# Mutating a helical minibinder against a VasD/TssJ lipoprotein

A loop histidine stood out at this binding site, with a tyrosine, a glutamine and a threonine from the starting binder gathered around it. It belongs to the target, a type VI secretion system VasD/TssJ family lipoprotein from Paludibacterium purpuratum. All structures and binding effects described here were predicted by a model, and none was measured in a laboratory.

Target sequence: MRACLRSFCLLFALAGCATPPPEPSVVRIAIQAGDALNPDSDGRPSPVEIWLYELKSKSHFEAVSFFELYTHPDNTLDNSVQAHTQLTVTPGERLVFNHPLTPGTHHLAVLVAFHDIEHSRWRALVDTEPGGAVSIKLDAQHIAMTGEHAQVEVGALSRLVAPIWQTFKPSAPPLPFD

Starting minibinder, 68 residues: DDYYYDNYYYYQLFTLLRLHIRHYKRKKKRLYDDDDYRYIKDFYRERFRRRGGDDDDLDRFFRRFVNE

Backbone model:
């Protein structure tokens, strides 16, 4: 009995004596882009630039203009921006990744630089917390976001798809403005 | 063949530049000042240069959009 217990404790001690470093707080982000994403003037689907903002406060975000936010996010949002990340999403793309959250972040906000800003739904915001999940859906000129609070982990492997910074490689159209 | 990627990125940048200038014109209610456009131009110039763009092309499109 003592030999079995000591052998178990030794194995447990060897495996668990070192505490791992604290895991960074993360939120799981899933992005689904439609095939008709961000059409150009010829109706051709196009890649789109998006910005993720981690915010302390959601004040001002729904009230500011696209261009003030796109150009000067920190000043425009009264220093509420904890971090911002740029990525490019292509038509039909599906992405899933873990995004680290800066301490003090309570909201994840997204700006989408659609070609037709004036007739698009180009922003969305959800409340967020570590261990939560965010679903982002992009269609031709609309973003929709939904958030889920932290859930009991079910033990499924997290799927980390390709890095979100992969280069888009489409057939290039001619420049529309000559 | 980096030229093909540049065309998609340039289309995005020039589309946003055009809309940004139009937005600024709609909000301006006082005396015109050419320096008011400088911060818009500098913002898009930096992004254009990151993609290998030529400043002369940016300057040409910028002047076109201001004069629309």
């Amino acid at each position: 009995m003592r030999a079995c217990l000591r052998s178990f404790c030794l194995l447990f001690a060897l495996a668990g004596c070192a505490t791992p470093p604290p895991e960074p707080s993360v939120v799981r982000i899933a992005i689904q882009a439609g095939d008709a994403l961000n059409p150009d003037s010829d109706g051709r689907p196009s890649p789109v630039e998006i910005w993720l903002y981690e915010l302390k406060s959601k004040s001002h975000f729904e009230a500011v203009s696209f261009f003030e936010l796109y150009t000067h996010p920190d000043n425009t949002l009264d220093n509420s921006v904890q971090a911002h990340t740029q990525l490019t999403v292509t038509p039909g793309e599906r992405l899933v990744f873990n995004h680290p959250l800066t301490p003090g972040t309570h909201h994840l906000a997204v700006l989408v630089a659609f070609h037709d800003i004036e007739h698009s739904r180009w922003r969305a915001l959800v409340d967020t917390e570590p261990g939560g999940a965010v679903s982002i859906k992009l269609d031709a000129q609309h973003i929709a976001m939904t958030g889920e609070h932290a859930q009991v982990e079910v033990g499924a492997l997290s799927r980390l798809v390709a890095p979100i910074w992969q280069t888009f490689k489409p057939s290039a159209p001619p420049l529309p403005f000559d | 063949d980096d030229y093909y990627y540049d065309n998609y990125y340039y289309y995005q940048l020039f589309t946003l530049l055009r809309l940004h200038i139009r937005h600024y014109k709609r909000k301006k209610k006082r005396l015109y000042d050419d320096d008011d456009y400088r911060y818009i131009k500098d913002f898009y110039r930096e992004r254009f240069r990151r993609r290998g763009g030529d400043d002369d092309d940016l300057d040409r499109f910028f002047r076109r959009f201001v004069n629309e």

The binder's second helix supplied most of the starting interface. Its Y11, Q12 and T15 surrounded that histidine, target H115, while L16, L19, H20 and H23 faced an aromatic patch formed by target F66, F67 and Y70. From the third helix, binder Y39 and F43 reached target Y70, T71 and H72. Binder F14, R18, F61 and F65 met F177, near the target's C terminus.

Each trial was compared with the parent sequence, meaning the best design up to that point.

## Trial 1: Q12N/L19A

The predicted effect of Q12N/L19A was positive. Binder Q12 had rested against target H115 and hydrogen bonded to the backbone of A113. Asparagine, one methylene shorter, kept both interactions and added a hydrogen bond to H115. Binder A19 still touched target F67, as the leucine had, and binder Y5 gained contact with target P47 and T90.

The shorter amide may have suited the histidine loop better, although neither mutation was tested alone. Both were carried forward into the parent sequence.

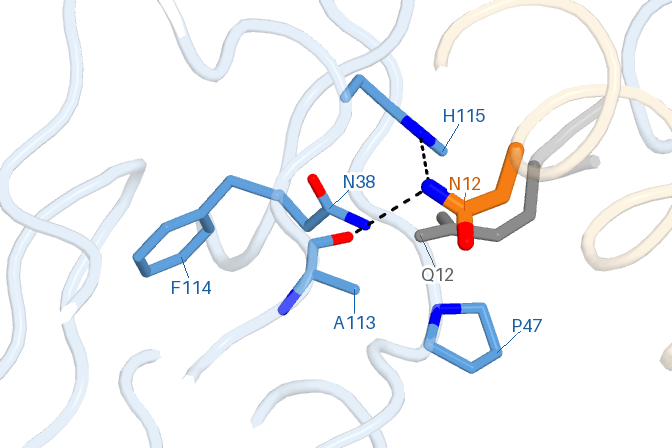
Binder Q12N is shown beside target N38, P47, A113, F114 and H115, with the old side chain gray, the new one orange and target residues blue. These views use one predicted model apiece and draw its polar contacts as dashes; the discussion ignores those that don't recur across predictions.

## Trial 2: T15S/H23E

T15S/H23E left the modelled interface about as good as before. Binder S15 lay against target H115 even without threonine's methyl group. Binder E23 retained the histidine's contact with target F67 and added a hydrogen bond to S65.

Meanwhile, binder N12 traded its hydrogen bond with target H115 for one with N38, and binder Y11 lost its bond to the target S41 backbone. Gains and losses may have cancelled, and the parent sequence was retained.

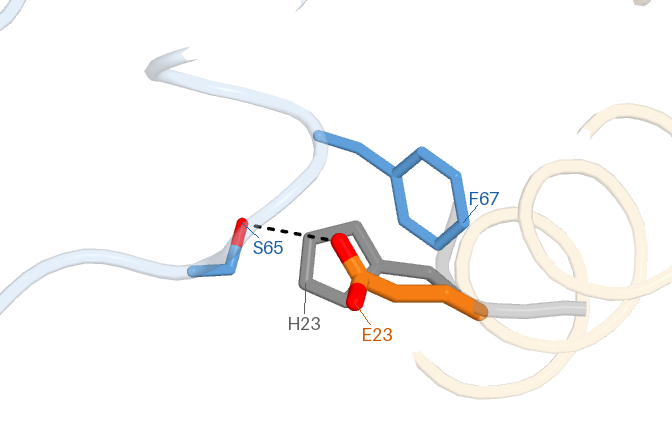
Binder H23E is shown with target S65 and F67.

## Trial 3: Y9F/L13W/F43Y

With Y9F/L13W/F43Y, the modelled interface deteriorated sharply. Binder position 9, previously without a stable partner, now touched target T88. Binder L13 had grazed target Y70, and the much larger tryptophan only brushed Y70 and E49. Binder Y43 preserved the phenylalanine's packing against target Y70 and T71 and added a hydrogen bond to the Y70 backbone. These apparent gains did not explain the result, and the mutations were dropped.

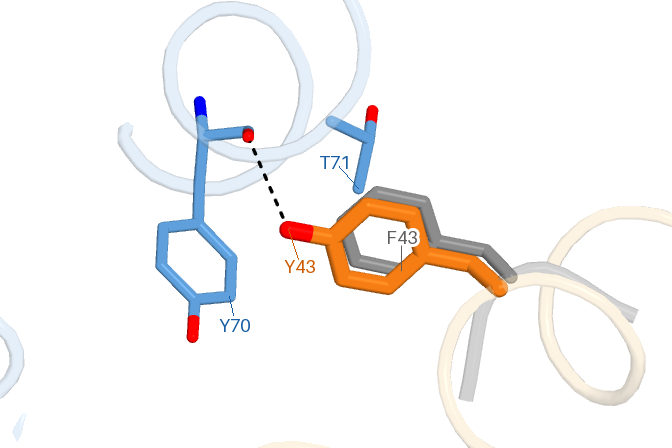
Binder F43Y appears next to target Y70 and T71.

## Trial 4: Y8D/T15V/F61L

Y8D/T15V/F61L had a negative predicted effect and was not kept. Binder Y8 had spread across target S46, P47, P173 and P174 and hydrogen bonded to the S171 backbone, whereas the small, charged aspartate reached only P47. Binder V15 still met target H115, but L61, in the fourth helix, lost the phenylalanine's contact with target F177.

The binder shifted, with its Y5 leaving target P47 and T90 and its N12 bonding to the P47 backbone. The cost could not be assigned to any one mutation.

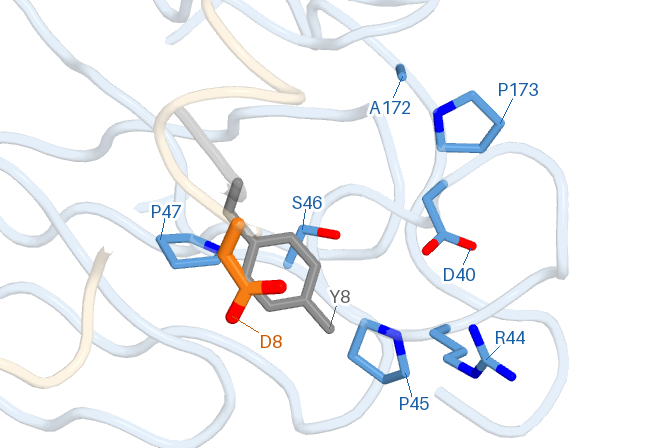
Binder Y8D is shown among target D40, R44, S46, P47 and P173.

## Trial 5: Y4L/Y11W/H20V

The predicted effect of Y4L/Y11W/H20V was strongly negative, and the parent sequence stayed. The variant could not be placed reliably, so only the earlier contacts were informative. Binder Y4 had touched target P173, and binder H20 had touched target F67. Binder Y11 had lain against target D40, H115 and F177 while hydrogen bonding to S41. Tryptophan is bulkier and lacks the hydroxyl, so it may have fitted that loop poorly, though the other mutations could also have been responsible.

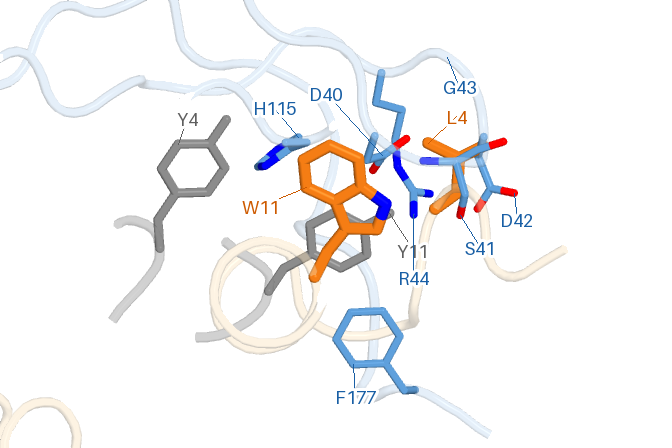
Binder Y11W and Y4L are overlaid on the parent's pose, with target D40, S41, R44, H115 and F177.

## Trial 6: Y8V/Y39W

Y8V/Y39W caused a large deterioration in the modelled interface and was discarded. Binder V8 kept target S46 and P47 but gave up the tyrosine's contacts with S171, P173 and P174. Binder Y39 had packed against target H72, which tryptophan hardly reached despite its size. The binder moved, and its N12 gained a hydrogen bond to the target P47 backbone. A poor fit of the larger ring beside H72 was one possible cause.

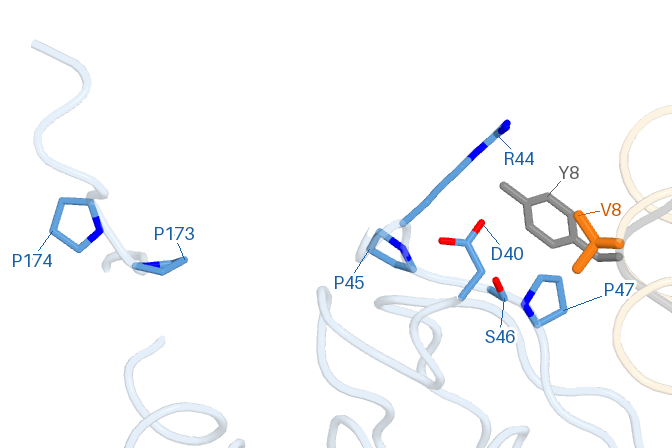
Binder Y8V is drawn with target S46, P47, P173 and P174.

## Trial 7: F14M/R64T

For F14M/R64T, the predicted effect was again strongly negative. Binder F14 had rested on target F177, and binder R64 had skimmed it. Neither replacement held a lasting target contact, and the binder changed position. Exchanging a rigid aromatic ring for flexible methionine may have removed useful support, but the two mutations were not separated. Neither was kept.

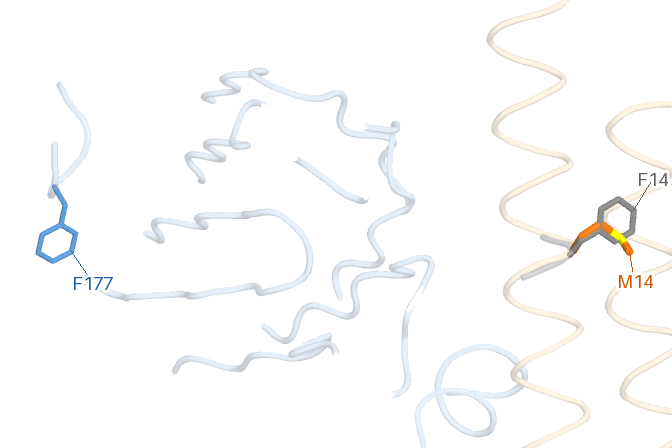
Binder F14M is shown with target F177.

## Trial 8: Y8L/R26Q/F65L

Y8L/R26Q/F65L was roughly neutral in the prediction, so the parent sequence stood. Binder L8 touched target R44 and S46 in place of the tyrosine's broader footprint. Binder Q26 lost the arginine's salt bridge to target E118, and binder L65 lost a marginal contact with target F177.

In the shifted pose, binder Y11 lost contacts with target D40, S41 and H115. However, binder Y9 packed against target P47 and hydrogen bonded to E49, while binder Y5 reached target P91. These new interactions may have offset the losses.

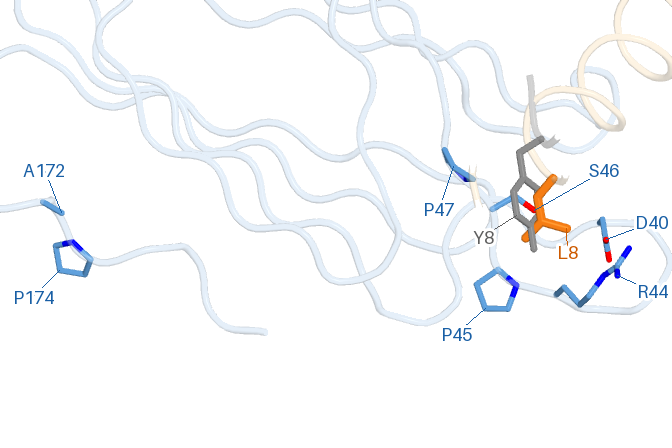
Binder Y8L appears with target D40, R44, S46 and P47.

## Trial 9: T15F/R26N/F61K

The modelled interface deteriorated with T15F/R26N/F61K, which was set aside. Binder F15 still contacted target H115, but N26 lost the salt bridge to target E118 and K61 lost the packing against target F177.

The binder shifted, and its Y11 again came away from target D40, S41 and H115, while its Y5 and Y8 gained target P91 and R44, respectively. The large ring at position 15 might have crowded Y11, although trial 8 had shown the same losses without it.

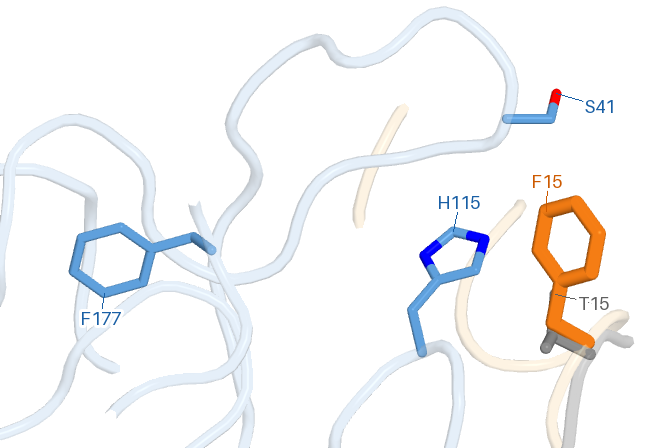
Binder T15F is shown beside target S41, H115 and F177.

## Trial 10: A19P/R26Y

A19P/R26Y had a large negative predicted effect and was rejected. No dependable binding pose emerged. Previously, binder A19 had touched target F67, and binder R26 had paired with target E118. Proline lacks the backbone amide hydrogen that a helix uses for bonding, so it may have distorted the middle of the second helix. Tyrosine could not replace the arginine's charge, though losing that charge had been tolerated in trial 8.

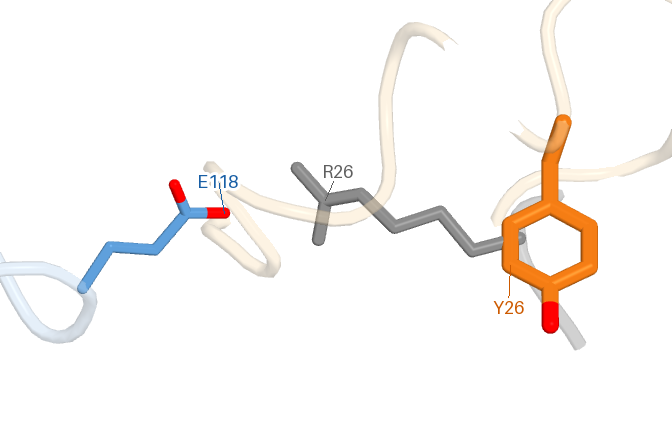
Binder R26Y is superimposed on the parent's pose beside target E118.

## Trial 11: L16F/F61M

Under L16F/F61M, the modelled interface deteriorated greatly, and neither mutation was retained. Binder L16 had nestled among target F66, Y70 and I117. Phenylalanine kept these partners and also reached A113 and F114. Binder M61 lost target F177, the pose changed, and binder Y5 left target T90.

The wider reach of F16 may have reflected crowding more than a better fit. Position 61 was also a suspect, since its leucine and lysine replacements had both accompanied declines.

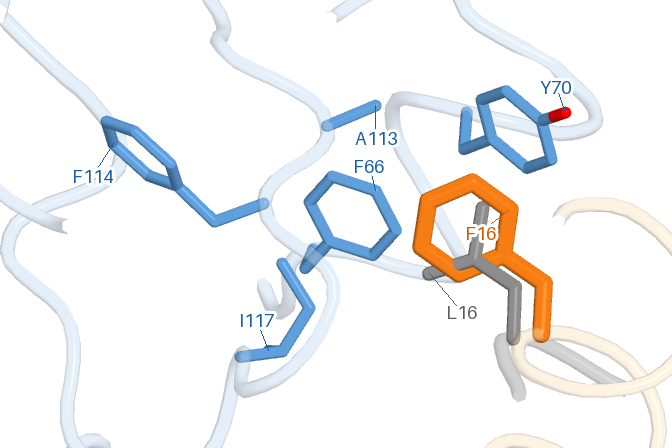
Binder L16F is drawn among target F66, Y70, A113, F114 and I117.

## Trial 12: Y8Q/H20V/Y39L

Y8Q/H20V/Y39L was strongly negative in the prediction and was not adopted. The model found no convincing placement for it. All three mutations removed rings that had packed against the target: binder Y8 against S46 and several prolines, H20 against target F67, and Y39 against target H72. Their combined loss may have been too much, but there were no reliable new contacts to check this against.

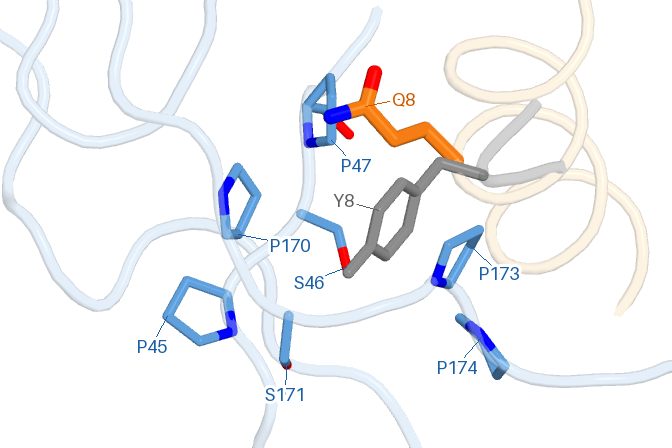
Binder Y8Q is laid onto the parent's pose with target S46, P47, S171, P173 and P174.

## Trial 13: Y8P/T15S/K29G

With Y8P/T15S/K29G, the modelled interface improved greatly, and all three mutations entered the parent sequence. Of the tyrosine's partners, binder P8 kept only target P47. Binder S15 stayed against target H115, and loop position 29 had no steady target contact as either lysine or glycine. As the binder shifted, its Y9 gained target P47, its Y39 formed a hydrogen bond to target H72, and its Y5 left target P47 and T90.

Proline is generally easier to accommodate near the start of a helix, as here, and glycine allows a loop more conformations. Either might have helped the binder settle differently. T15S had also appeared in a neutral trial, and no single mutation could be credited.

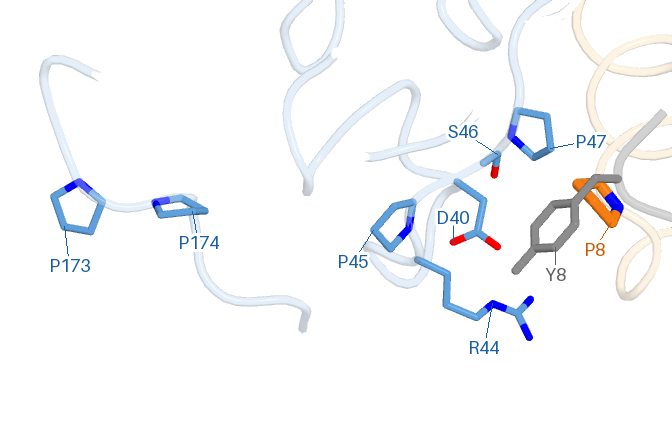
Binder Y8P is shown with target R44, S46, P47, P173 and P174.

## Trial 14: Y11Q/R22K/F43M

Against the new parent sequence, Y11Q/R22K/F43M had a strongly negative predicted effect and was dropped. Binder Y11 had packed against target D40 and H115 and bonded to the S41 backbone, whereas glutamine only grazed D40, R44 and H115. Binder K22 preserved the salt bridge to target E118. Binder M43 kept target T71 but exchanged Y70 for H72.

Binder N12 switched its hydrogen bond from target H115 to N38, binder S15 bonded to H115, and binder K27 lost its salt bridge to target E68. Reduced aromatic packing at positions 11 and 43 was a plausible cause.

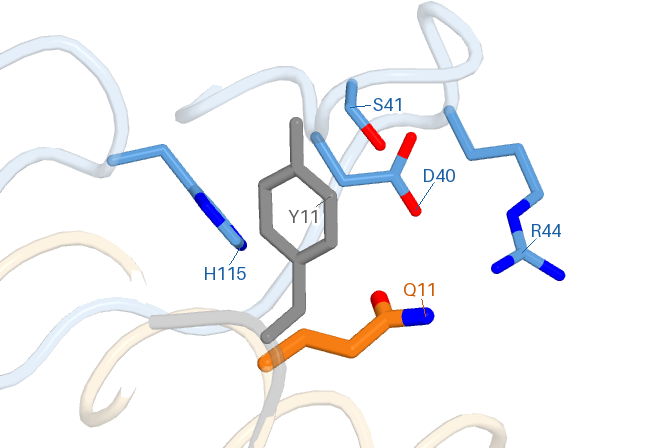
Binder Y11Q appears beside target D40, S41, R44 and H115.

## Trial 15: L16K/Y39L

The modelled interface deteriorated severely with L16K/Y39L, and the parent sequence was kept. The variant had no trustworthy pose. Binder L16 had occupied the hydrophobic patch of target F66, Y70 and I117, where burying a charged lysine would probably be costly. At binder position 39, leucine offered neither the ring nor the hydroxyl of the tyrosine that had packed against and hydrogen bonded to target H72.

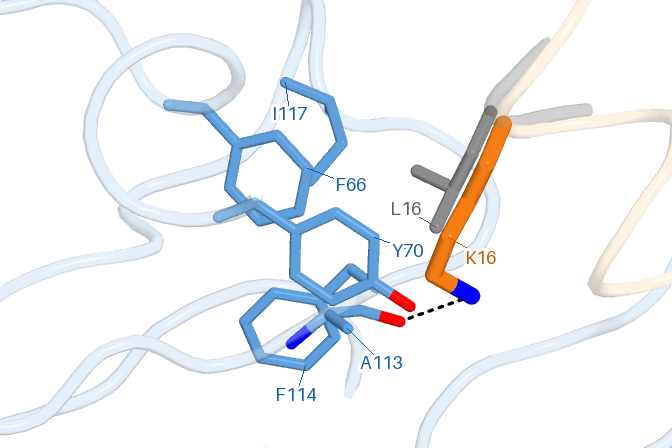
Binder L16K is overlaid on the parent's pose among target F66, Y70, A113, F114 and I117.

## Trial 16: N12W/S15K

N12W/S15K produced a large negative predicted effect and was discarded. Its placement on the target was uncertain. Binder N12 had hydrogen bonded to target H115 and the A113 backbone, with binder S15 also against H115. Tryptophan removed the compact amide, and lysine added length and charge one helical turn away, so together they may have overfilled the space beside the histidine.

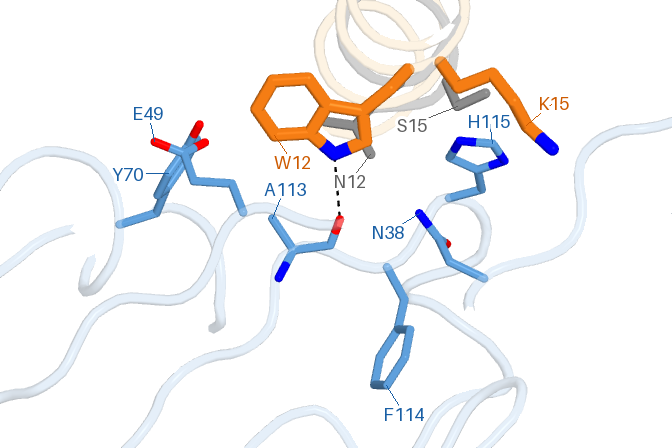
Binder N12W and S15K are placed on the parent's pose with target N38, E49, Y70, A113, F114 and H115.

## The resulting design: Y8P/Q12N/T15S/L19A/K29G

The best design came from trial 13 and included the mutations of trial 1. Its interface was predicted with confidence and was far better than the starting one.

Final sequence: DDYYYDNPYYYNLFSLLRAHIRHYKRKKGRLYDDDDYRYIKDFYRERFRRRGGDDDDLDRFFRRFVNE

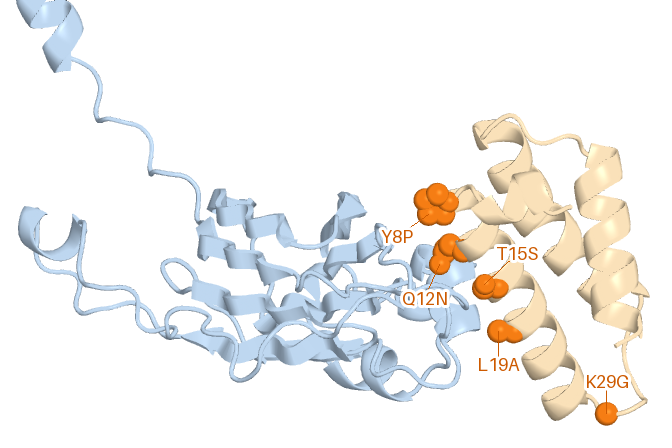
The whole final complex is shown with the target pale blue, the binder pale orange and side chains that differ from the start as orange spheres.

## What the predictions favored

Around target H115, the predictions favored binder Y11, a short amide at N12 and a small side chain such as S15. Against the target's aromatic patch, they favored aliphatic L16 on F66, Y70 and I117, with small A19 and the rings of H20 and H23 on target F67. Aromatic binder residues Y39 and F43 covered target Y70 through H72, and binder P8 and Y9 met target P47.

Basic side chains complemented the acidic edge, with binder R22 and R26 at target E118 and binder K27 at target E68, although the R26 bridge was dispensable in one variant.

The changes to avoid were inferred from combined mutations and remain tentative: bulk at binder positions 12 and 15, a ring or charge at 16, proline at 19, and replacement of Y11, H20, Y39 or F43. Variants replacing binder F14 or F61 also fared poorly, even though neither contacted the target in the final model. Overall, the predictions favored compact polar residues beside the target histidine, flanked by aromatic and aliphatic packing, and did not consistently reward added contacts.